Reshaping a nanobody against the ribonuclease P protein

A phenylalanine projects from a helix of the target, the protein component of ribonuclease P from Pseudomonadota, and the starting nanobody surrounds it with side chains. All structures here are computed models, and all binding outcomes are predictions drawn from them, not measurements.

Target sequence: MHKADEFSSVFVFRKVRLGKYFKLHYKPNGLELSRLGFMVSKKVHKRANQRNYIKRTIREYFRTHQDSWLPIDLIVRAQRHFDQRQLEQVLAELEQLCAKFKELNAAQNSRSANSLLSTLP

Starting nanobody: QLQLVESGGGLVQAGGSLRLSCTASGSIYDAGWFRQGPGKEREFVAYIDDDDGEAYYADSVKGRFTISRDNAKNTLYLQMNSLKSEDTAVYYCAARYRVGNELELVWGKGTRVTVSS

Here is the predicted structure of the unmutated complex.
Amino acid sequence: MHKADEFSSVFVFRKVRLGKYFKLHYKPNGLELSRLGFMVSKKVHKRANQRNYIKRTIREYFRTHQDSWLPIDLIVRAQRHFDQRQLEQVLAELEQLCAKFKELNAAQNSRSANSLLSTLP
Amino acid sequence: QLQLVESGGGLVQAGGSLRLSCTASGSIYDAGWFRQGPGKEREFVAYIDDDDGEAYYADSVKGRFTISRDNAKNTLYLQMNSLKSEDTAVYYCAARYRVGNELELVWGKGTRVTVSS
Repeated sequence: MHKADEFSSVFVFRKVRLGKYFKLHYKPNGLELSRLGFMVSKKVHKRANQRNYIKRTIREYFRTHQDSWLPIDLIVRAQRHFDQRQLEQVLAELEQLCAKFKELNAAQNSRSANSLLSTLP
Repeated sequence: QLQLVESGGGLVQAGGSLRLSCTASGSIYDAGWFRQGPGKEREFVAYIDDDDGEAYYADSVKGRFTISRDNAKNTLYLQMNSLKSEDTAVYYCAARYRVGNELELVWGKGTRVTVSS
């Protein structure tokens, strides 16, 4: 697959949700389970163990919540460092951003709500 | 809703240069340029990421076109050098802007570029 094709797909076909700590790129995948990717660059934090804390936080949230979501391919980009002092705020943000995926699941299971998904560009 | 207004299109001879601008009515995130030539489907030209500022190009324009942005002016640019007749198209900018917790995609109306031989 060409690099240009990948960027056109990301730019045009993925939806993006934005919070203080995270940017979520997502797309329904038509499978039985969601798939997780994440990006935590050195710009977020220079120390690898701190980046790993961020990755573990994201991975654990995904593992424990994805069963309630419409199956999606999800890329979580960390925008800001956090540690245990901000964890409650971070988890609240993940819940707020990911609530959309639960809404999509409910809409997929409801005949009246399925038409709303057809308005995606 | 955010508005995007392209400018800078026109008639130019092959081998010439042209600079397109896309001014947004507010702050934008990632953005790109697309084009549609006569009888063709809209195709990707260039993209710039808002997280790391990396630029990406279609193979047909690499080395000739440069995408850039001025965040203070909410403006996206496309510098087009060594223009060819096959670059003739309507050029569209597209960008994402924030609406609540969503980044929504918006398109400009386009600016025409004609490259004469």

Numbering runs sequentially along each chain, without an antibody scheme. The phenylalanine is target Phe11, whose binder neighbors include Phe34, Tyr47, Arg96 and Leu105. Binder residues 101 to 103 lie along the target strand containing Val16, Arg17 and Leu18, while binder aspartates 49 to 51 face target Lys23 and Arg77. Each step edits the best design so far, called the reference, and is compared with it.

Step 1. What does Arg98Phe do to the interaction with the target?

Result: It is predicted to loosen it greatly. Binder Arg98 rests against target Leu18, which might seem a natural partner for phenylalanine, yet the variant cannot be placed reliably. A rigid ring may fit less easily than a flexible chain. The edit is dropped.

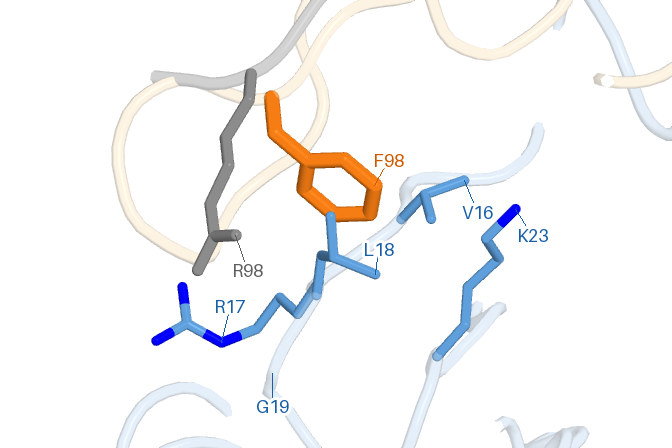
Arg98Phe, overlaid on the reference pose, with the old side chain gray, the new one orange, and target residues including Leu18 and Lys23 blue. Only one of the repeated predictions is pictured each time, with dashes for its possible hydrogen bonds; the text counts only contacts that most of the models share.

Step 2. Does Leu103Trp make a better, worse or equivalent binder?

Result: A far worse binder, by prediction. Binder Leu103 shares a backbone hydrogen bond with target Val16 and nestles against Val16 and Leu18. Tryptophan yields no dependable pose, perhaps because its bulk keeps the backbones apart. Leucine stays.

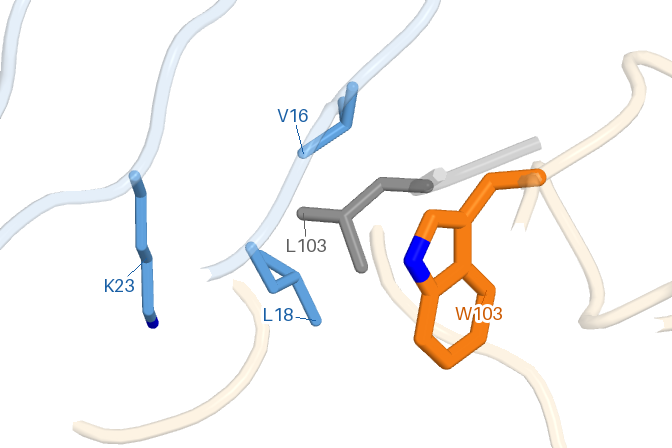
Leu103Trp beside target Val16, Leu18 and Lys23.

Step 3. Does Arg98Leu/Asn101Tyr raise, lower or preserve binding?

Result: It raises predicted binding. Leu98 touches target Leu18 as arginine does. Tyr101 keeps asparagine's backbone bond to target Leu18 and contact with Leu97, and also lies against Gln96 and hydrogen bonds to it. Elsewhere, binder Glu102 gains a hydrogen bond to target Tyr26, and binder Asp49 loses its salt bridge to Arg77. This comparison cannot credit either edit alone, and both enter the new reference.

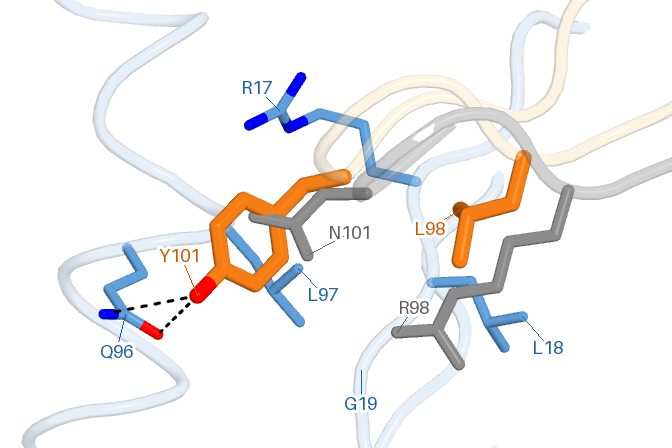
Arg98Leu/Asn101Tyr with target Leu18, Gln96 and Leu97.

Step 4. Is Glu102Gln likely to reinforce the interaction?

Result: No, it is likely to undermine it severely. Binder Glu102 lies against target Arg17 and Tyr26, forming a salt bridge with the first and a hydrogen bond with the second. Glutamine, similar in size but neutral, leaves the binder's placement uncertain, which suggests that the charge matters. The reference stands.

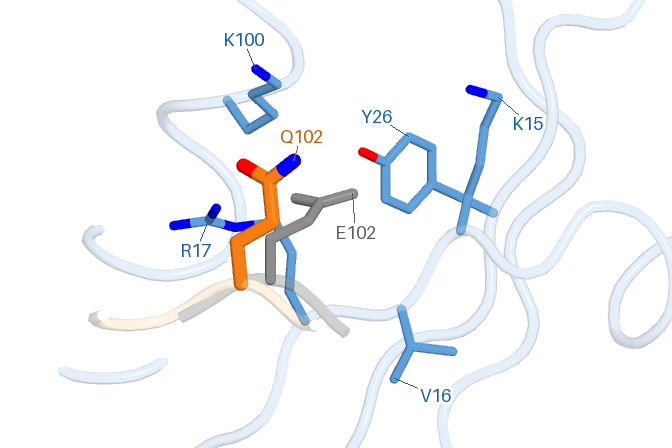
Glu102Gln near target Lys15, Arg17 and Tyr26.

Step 5. What is the likely effect of Glu54Asp?

Result: Likely no real change in binding. Neither acid makes a lasting contact with the target, so shortening the side chain presumably has little to disturb. Glu54 is retained.

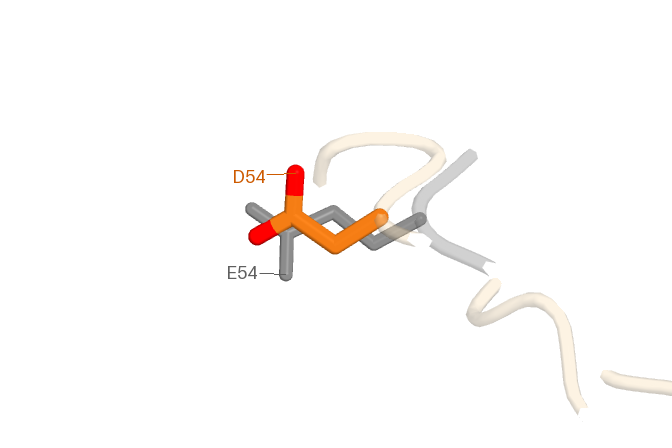
Glu54Asp, with no target residue close enough to draw.

Step 6. What does Tyr101Ala do to the interaction?

Result: It loosens the modelled interaction. Alanine keeps the backbone bond to target Leu18 but gives up Gln96 and Leu97, probably for lack of reach. Binder Asp49 regains its salt bridge to target Arg77, while binder Asp52 loses one to Lys43. Tyrosine stays.

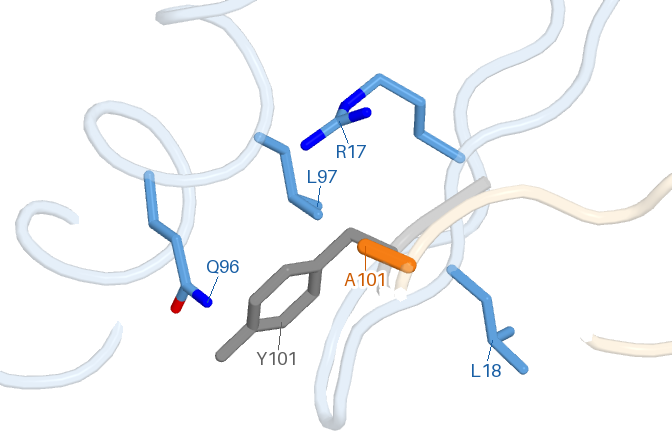
Tyr101Ala with target Leu18, Gln96 and Leu97.

Step 7. Is the Tyr101Val variant better, worse or equivalent?

Result: It is expected to be a worse binder. Valine preserves the backbone bond to target Leu18 and still touches Leu97, but no longer engages Gln96. A small hydrophobic group apparently cannot replace that polar contact, and the edit is discarded.

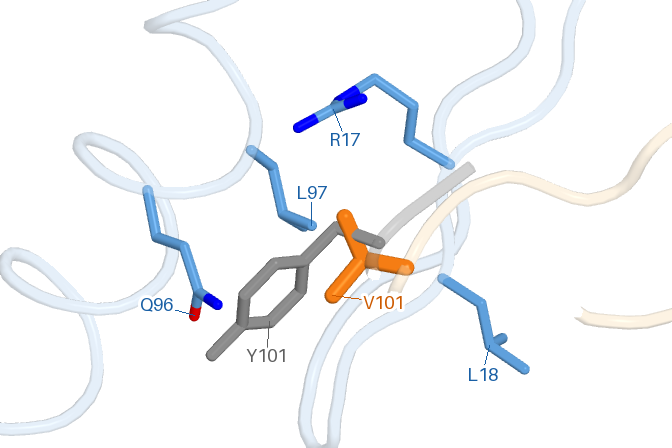
Tyr101Val facing target Leu18, Gln96 and Leu97.

Step 8. Does Tyr101Gly raise, lower or preserve binding?

Result: It lowers computed binding sharply. Glycine holds no stable target contact, losing Gln96, Leu97 and even the backbone bond to Leu18 that alanine keeps. Its flexibility may let the loop stray from the strand. At target Arg77, binder Asp49 regains a salt bridge and Asp51 loses its packing. The reference is unchanged.

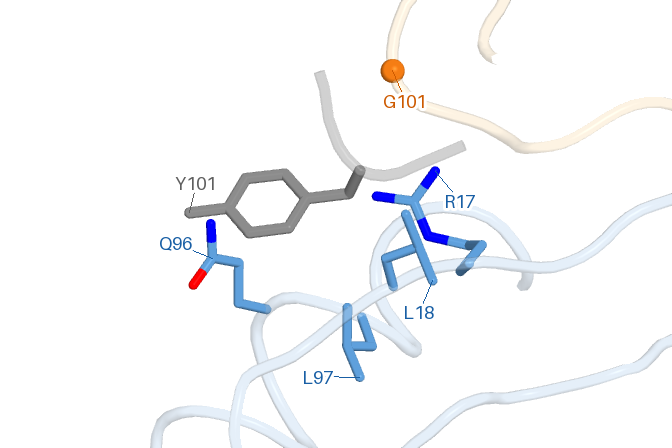
Tyr101Gly near target Arg17, Leu18, Gln96 and Leu97.

Step 9. Is the interaction likely to be reinforced by Glu102Asp?

Result: Yes, likely reinforced. Aspartate keeps the packing and salt bridge with target Arg17, although it lets go of Tyr26. The contacts alone do not explain the gain; possibly a shorter acid sacrifices less freedom in pairing with arginine. Asp102 joins Leu98 and Tyr101 in the reference.

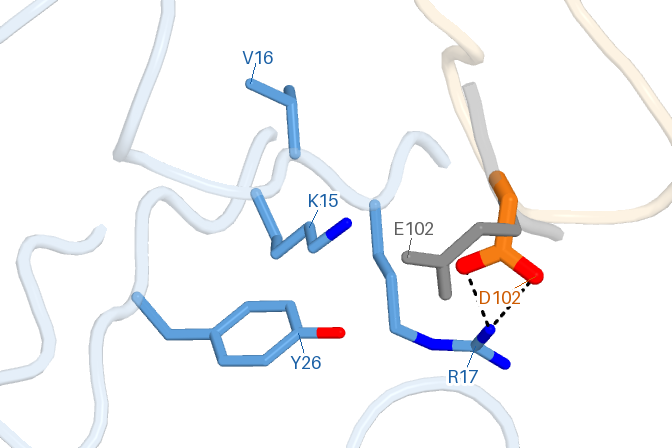
Glu102Asp beside target Arg17 and Tyr26.

Step 10. What effect is Leu105Asp likely to have?

Result: Likely a large loss in binding. Binder Leu105 presses against target Phe11, whereas aspartate finds no lasting partner, and binder Asp30 also slips off the ring. A charged group that prefers water is probably a poor cover for this nonpolar surface. Leucine is kept.

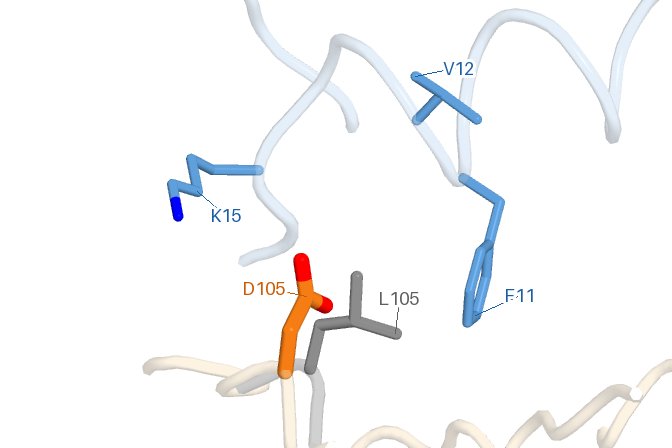
Leu105Asp with target Phe11, Val12 and Lys15.

Step 11. How does Arg96Tyr affect the interaction?

Result: It is predicted to loosen it greatly. Binder Arg96 hydrogen bonds to the backbone of target Phe11 and Arg14 while lying against Phe11 and Val16. Tyrosine keeps the bonds and the Val16 contact but loses the packing against Phe11, and target Lys23 trades binder Asp50 for Asp30. The lost packing, the lost charge or both may be responsible. Arginine stays.

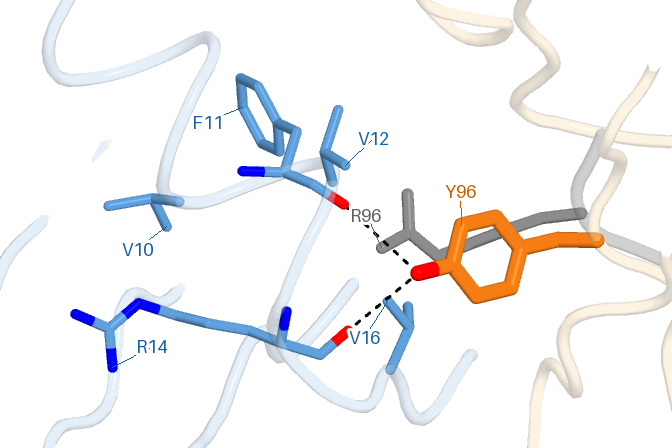
Arg96Tyr among target Phe11, Arg14 and Val16.

Step 12. Does Asp50Trp/Leu98Arg give a better, worse or equivalent binder?

Result: A worse binder in the models. Trp50 forfeits aspartate's salt bridge to target Lys23 and makes no steady replacement. Arg98 keeps the contact with target Leu18 and adds a hydrogen bond to its backbone. The binder also sits differently, which makes blame harder to assign. The pair is set aside.

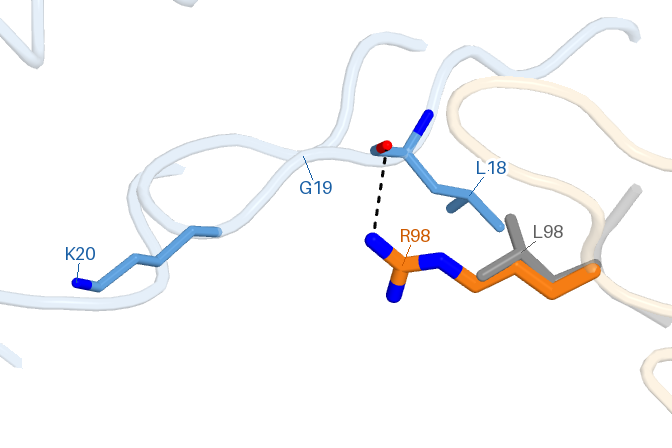
The Leu98Arg edit of the pair, with target Leu18, Gly19 and Lys20.

Step 13. Is binding raised, lowered or preserved by Tyr101Asn?

Result: Predicted binding is roughly preserved. Asparagine keeps the backbone pairing with target Leu18 and the contact with Leu97. In place of tyrosine's packing against Gln96, it hydrogen bonds to that residue and bonds further to the Leu18 backbone, while binder Asp102 loses its packing against Arg17. Polar contacts seem able to compensate for the ring. The reference keeps Tyr101.

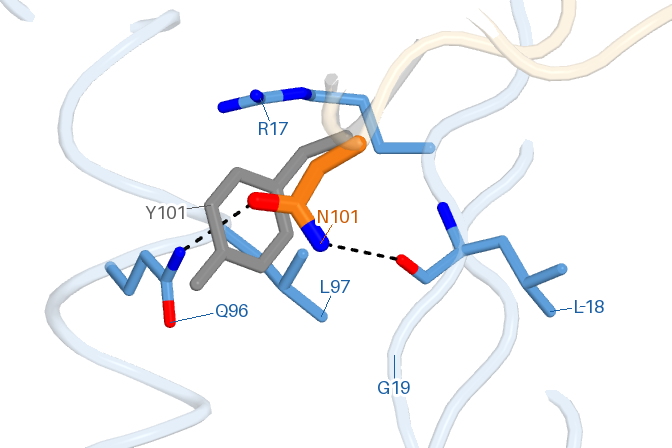
Tyr101Asn with target Leu18, Gln96 and Leu97.

Step 14. Is Ala31Ile likely to reinforce the interaction?

Result: No, it is likely left as is. Both side chains only graze target Phe11, so the added bulk seems to buy nothing. Binder Asp30 replaces Asp50 at target Lys23, binder Asp52 gains a salt bridge to Arg77, and binder Arg96 loses its packing against Phe11, shifts that may offset one another. Ala31 remains.

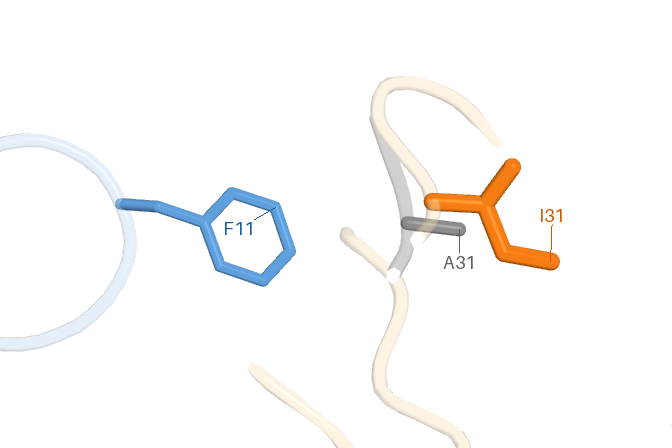
Ala31Ile next to target Phe11.

Step 15. What is the likely effect of Arg96Glu?

Result: Likely a large loss in binding, with no trustworthy pose for the variant. Glutamate cannot donate the hydrogen bonds that arginine offers the backbone of target Phe11 and Arg14, and its negative charge probably sits badly beside carbonyl oxygens. The edit is dropped.

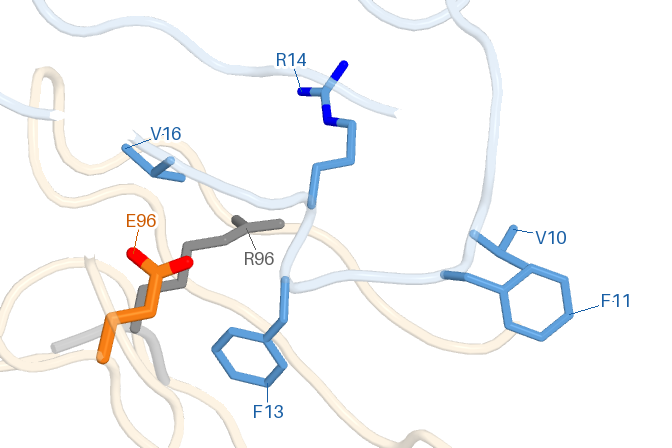
Arg96Glu near target Phe11, Arg14 and Val16.

Step 16. What does Tyr101Gly do now that the reference carries Asp102?

Result: It again loosens the predicted interaction greatly. Tyrosine pairs with the backbone of target Leu18 and leans on Gln96 and Leu97; with glycine, the whole binder's placement becomes uncertain. Asp102 apparently cannot make up for a more flexible loop. Tyrosine stays.

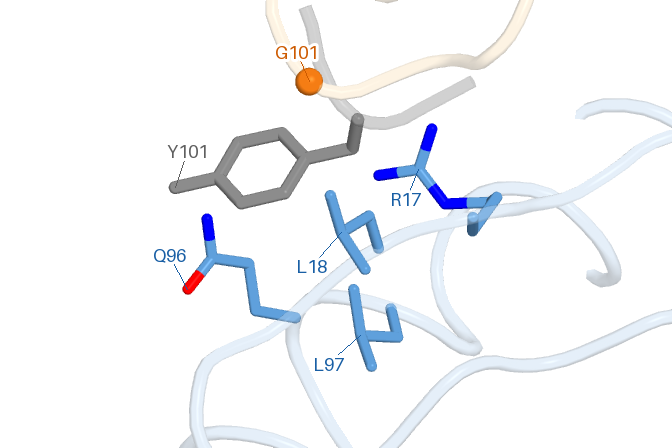
Tyr101Gly beside target Arg17, Leu18, Gln96 and Leu97.

Step 17. Does Leu98Arg alone make a better, worse or equivalent binder?

Result: A better binder, by prediction. Arginine maintains the contact with target Leu18 and adds a hydrogen bond to its backbone, which leucine's side chain cannot supply and which plausibly explains the gain. Arg98 returns to the reference. This points to Asp50Trp as the liability in step 12, and suggests that step 3 succeeds despite Arg98Leu, though the tie in step 13 cautions against crediting tyrosine in every setting.

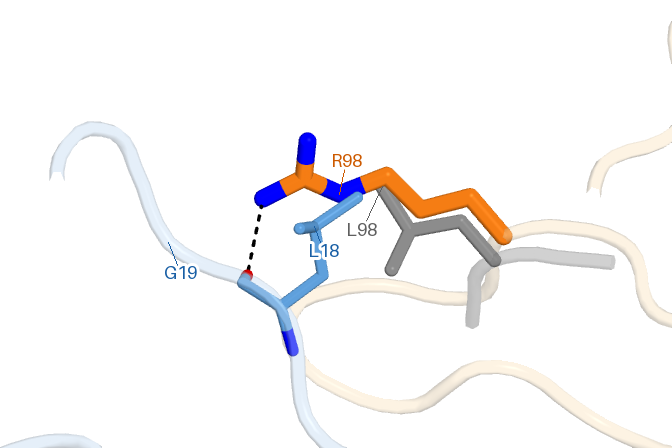
Leu98Arg with target Leu18 and Gly19.

Step 18. Does Arg96Lys/Arg98Leu raise, lower or preserve binding?

Result: It lowers computed binding sharply. Lys96 still bonds to the backbone of target Phe11 and Arg14 but stops packing against Phe11 and Val16. Leu98 touches target Leu18 without the hydrogen bond, and binder Asp51 loses a hydrogen bond to target Gln79. Undoing step 17 probably accounts for part of the drop, and its size suggests that lysine costs something too. Neither edit is kept.

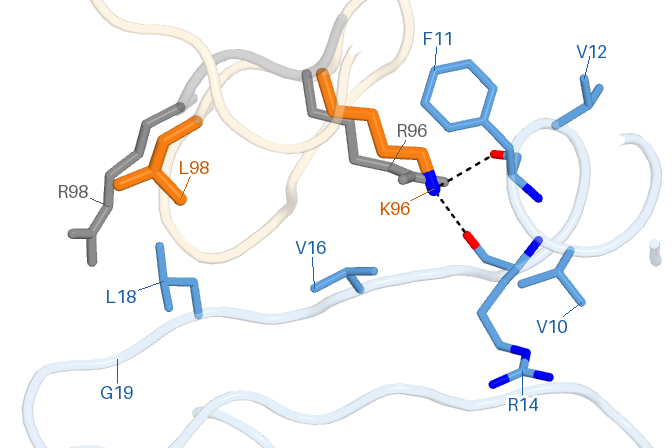
Arg96Lys/Arg98Leu with target Phe11, Arg14, Val16 and Leu18.

The best design overall is the reference from step 17, which differs from the start by Asn101Tyr/Glu102Asp. It is predicted to bind far better than the starting nanobody, with moderate confidence in the modelled interface.

Final nanobody: QLQLVESGGGLVQAGGSLRLSCTASGSIYDAGWFRQGPGKEREFVAYIDDDDGEAYYADSVKGRFTISRDNAKNTLYLQMNSLKSEDTAVYYCAARYRVGYDLELVWGKGTRVTVSS

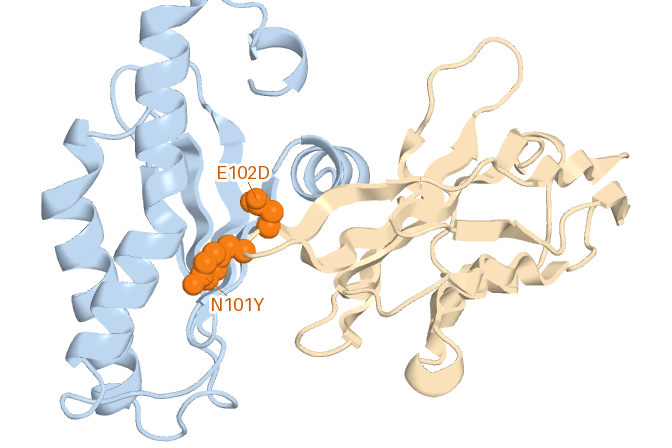
The final complex, with the target pale blue, the binder pale orange, and the changed side chains, Tyr101 and Asp102, as orange spheres.

The predictions favor a binder that encloses target Phe11 in nonpolar surface. Binder Phe34, Tyr47 and Leu105 contribute, and an acid at 105 is to be avoided. Position 96 favors arginine, which combines hydrogen bonds to the target backbone with packing against Phe11 and Val16. Tyrosine and glutamate fare badly there, as does lysine in the one pairing tried.

Along the target strand, the models prefer arginine at binder position 98 to leucine or phenylalanine, and leucine at 103 to bulky tryptophan. Position 101 does best with a side chain that reaches both target Gln96 and Leu97, as tyrosine and asparagine do; alanine, valine and especially glycine fall short. Position 102 favors a negative charge facing target Arg17, with aspartate ahead of glutamate. The predictions also favor keeping the binder's acidic patch opposite target Lys23 and Arg77, and avoiding tryptophan at position 50.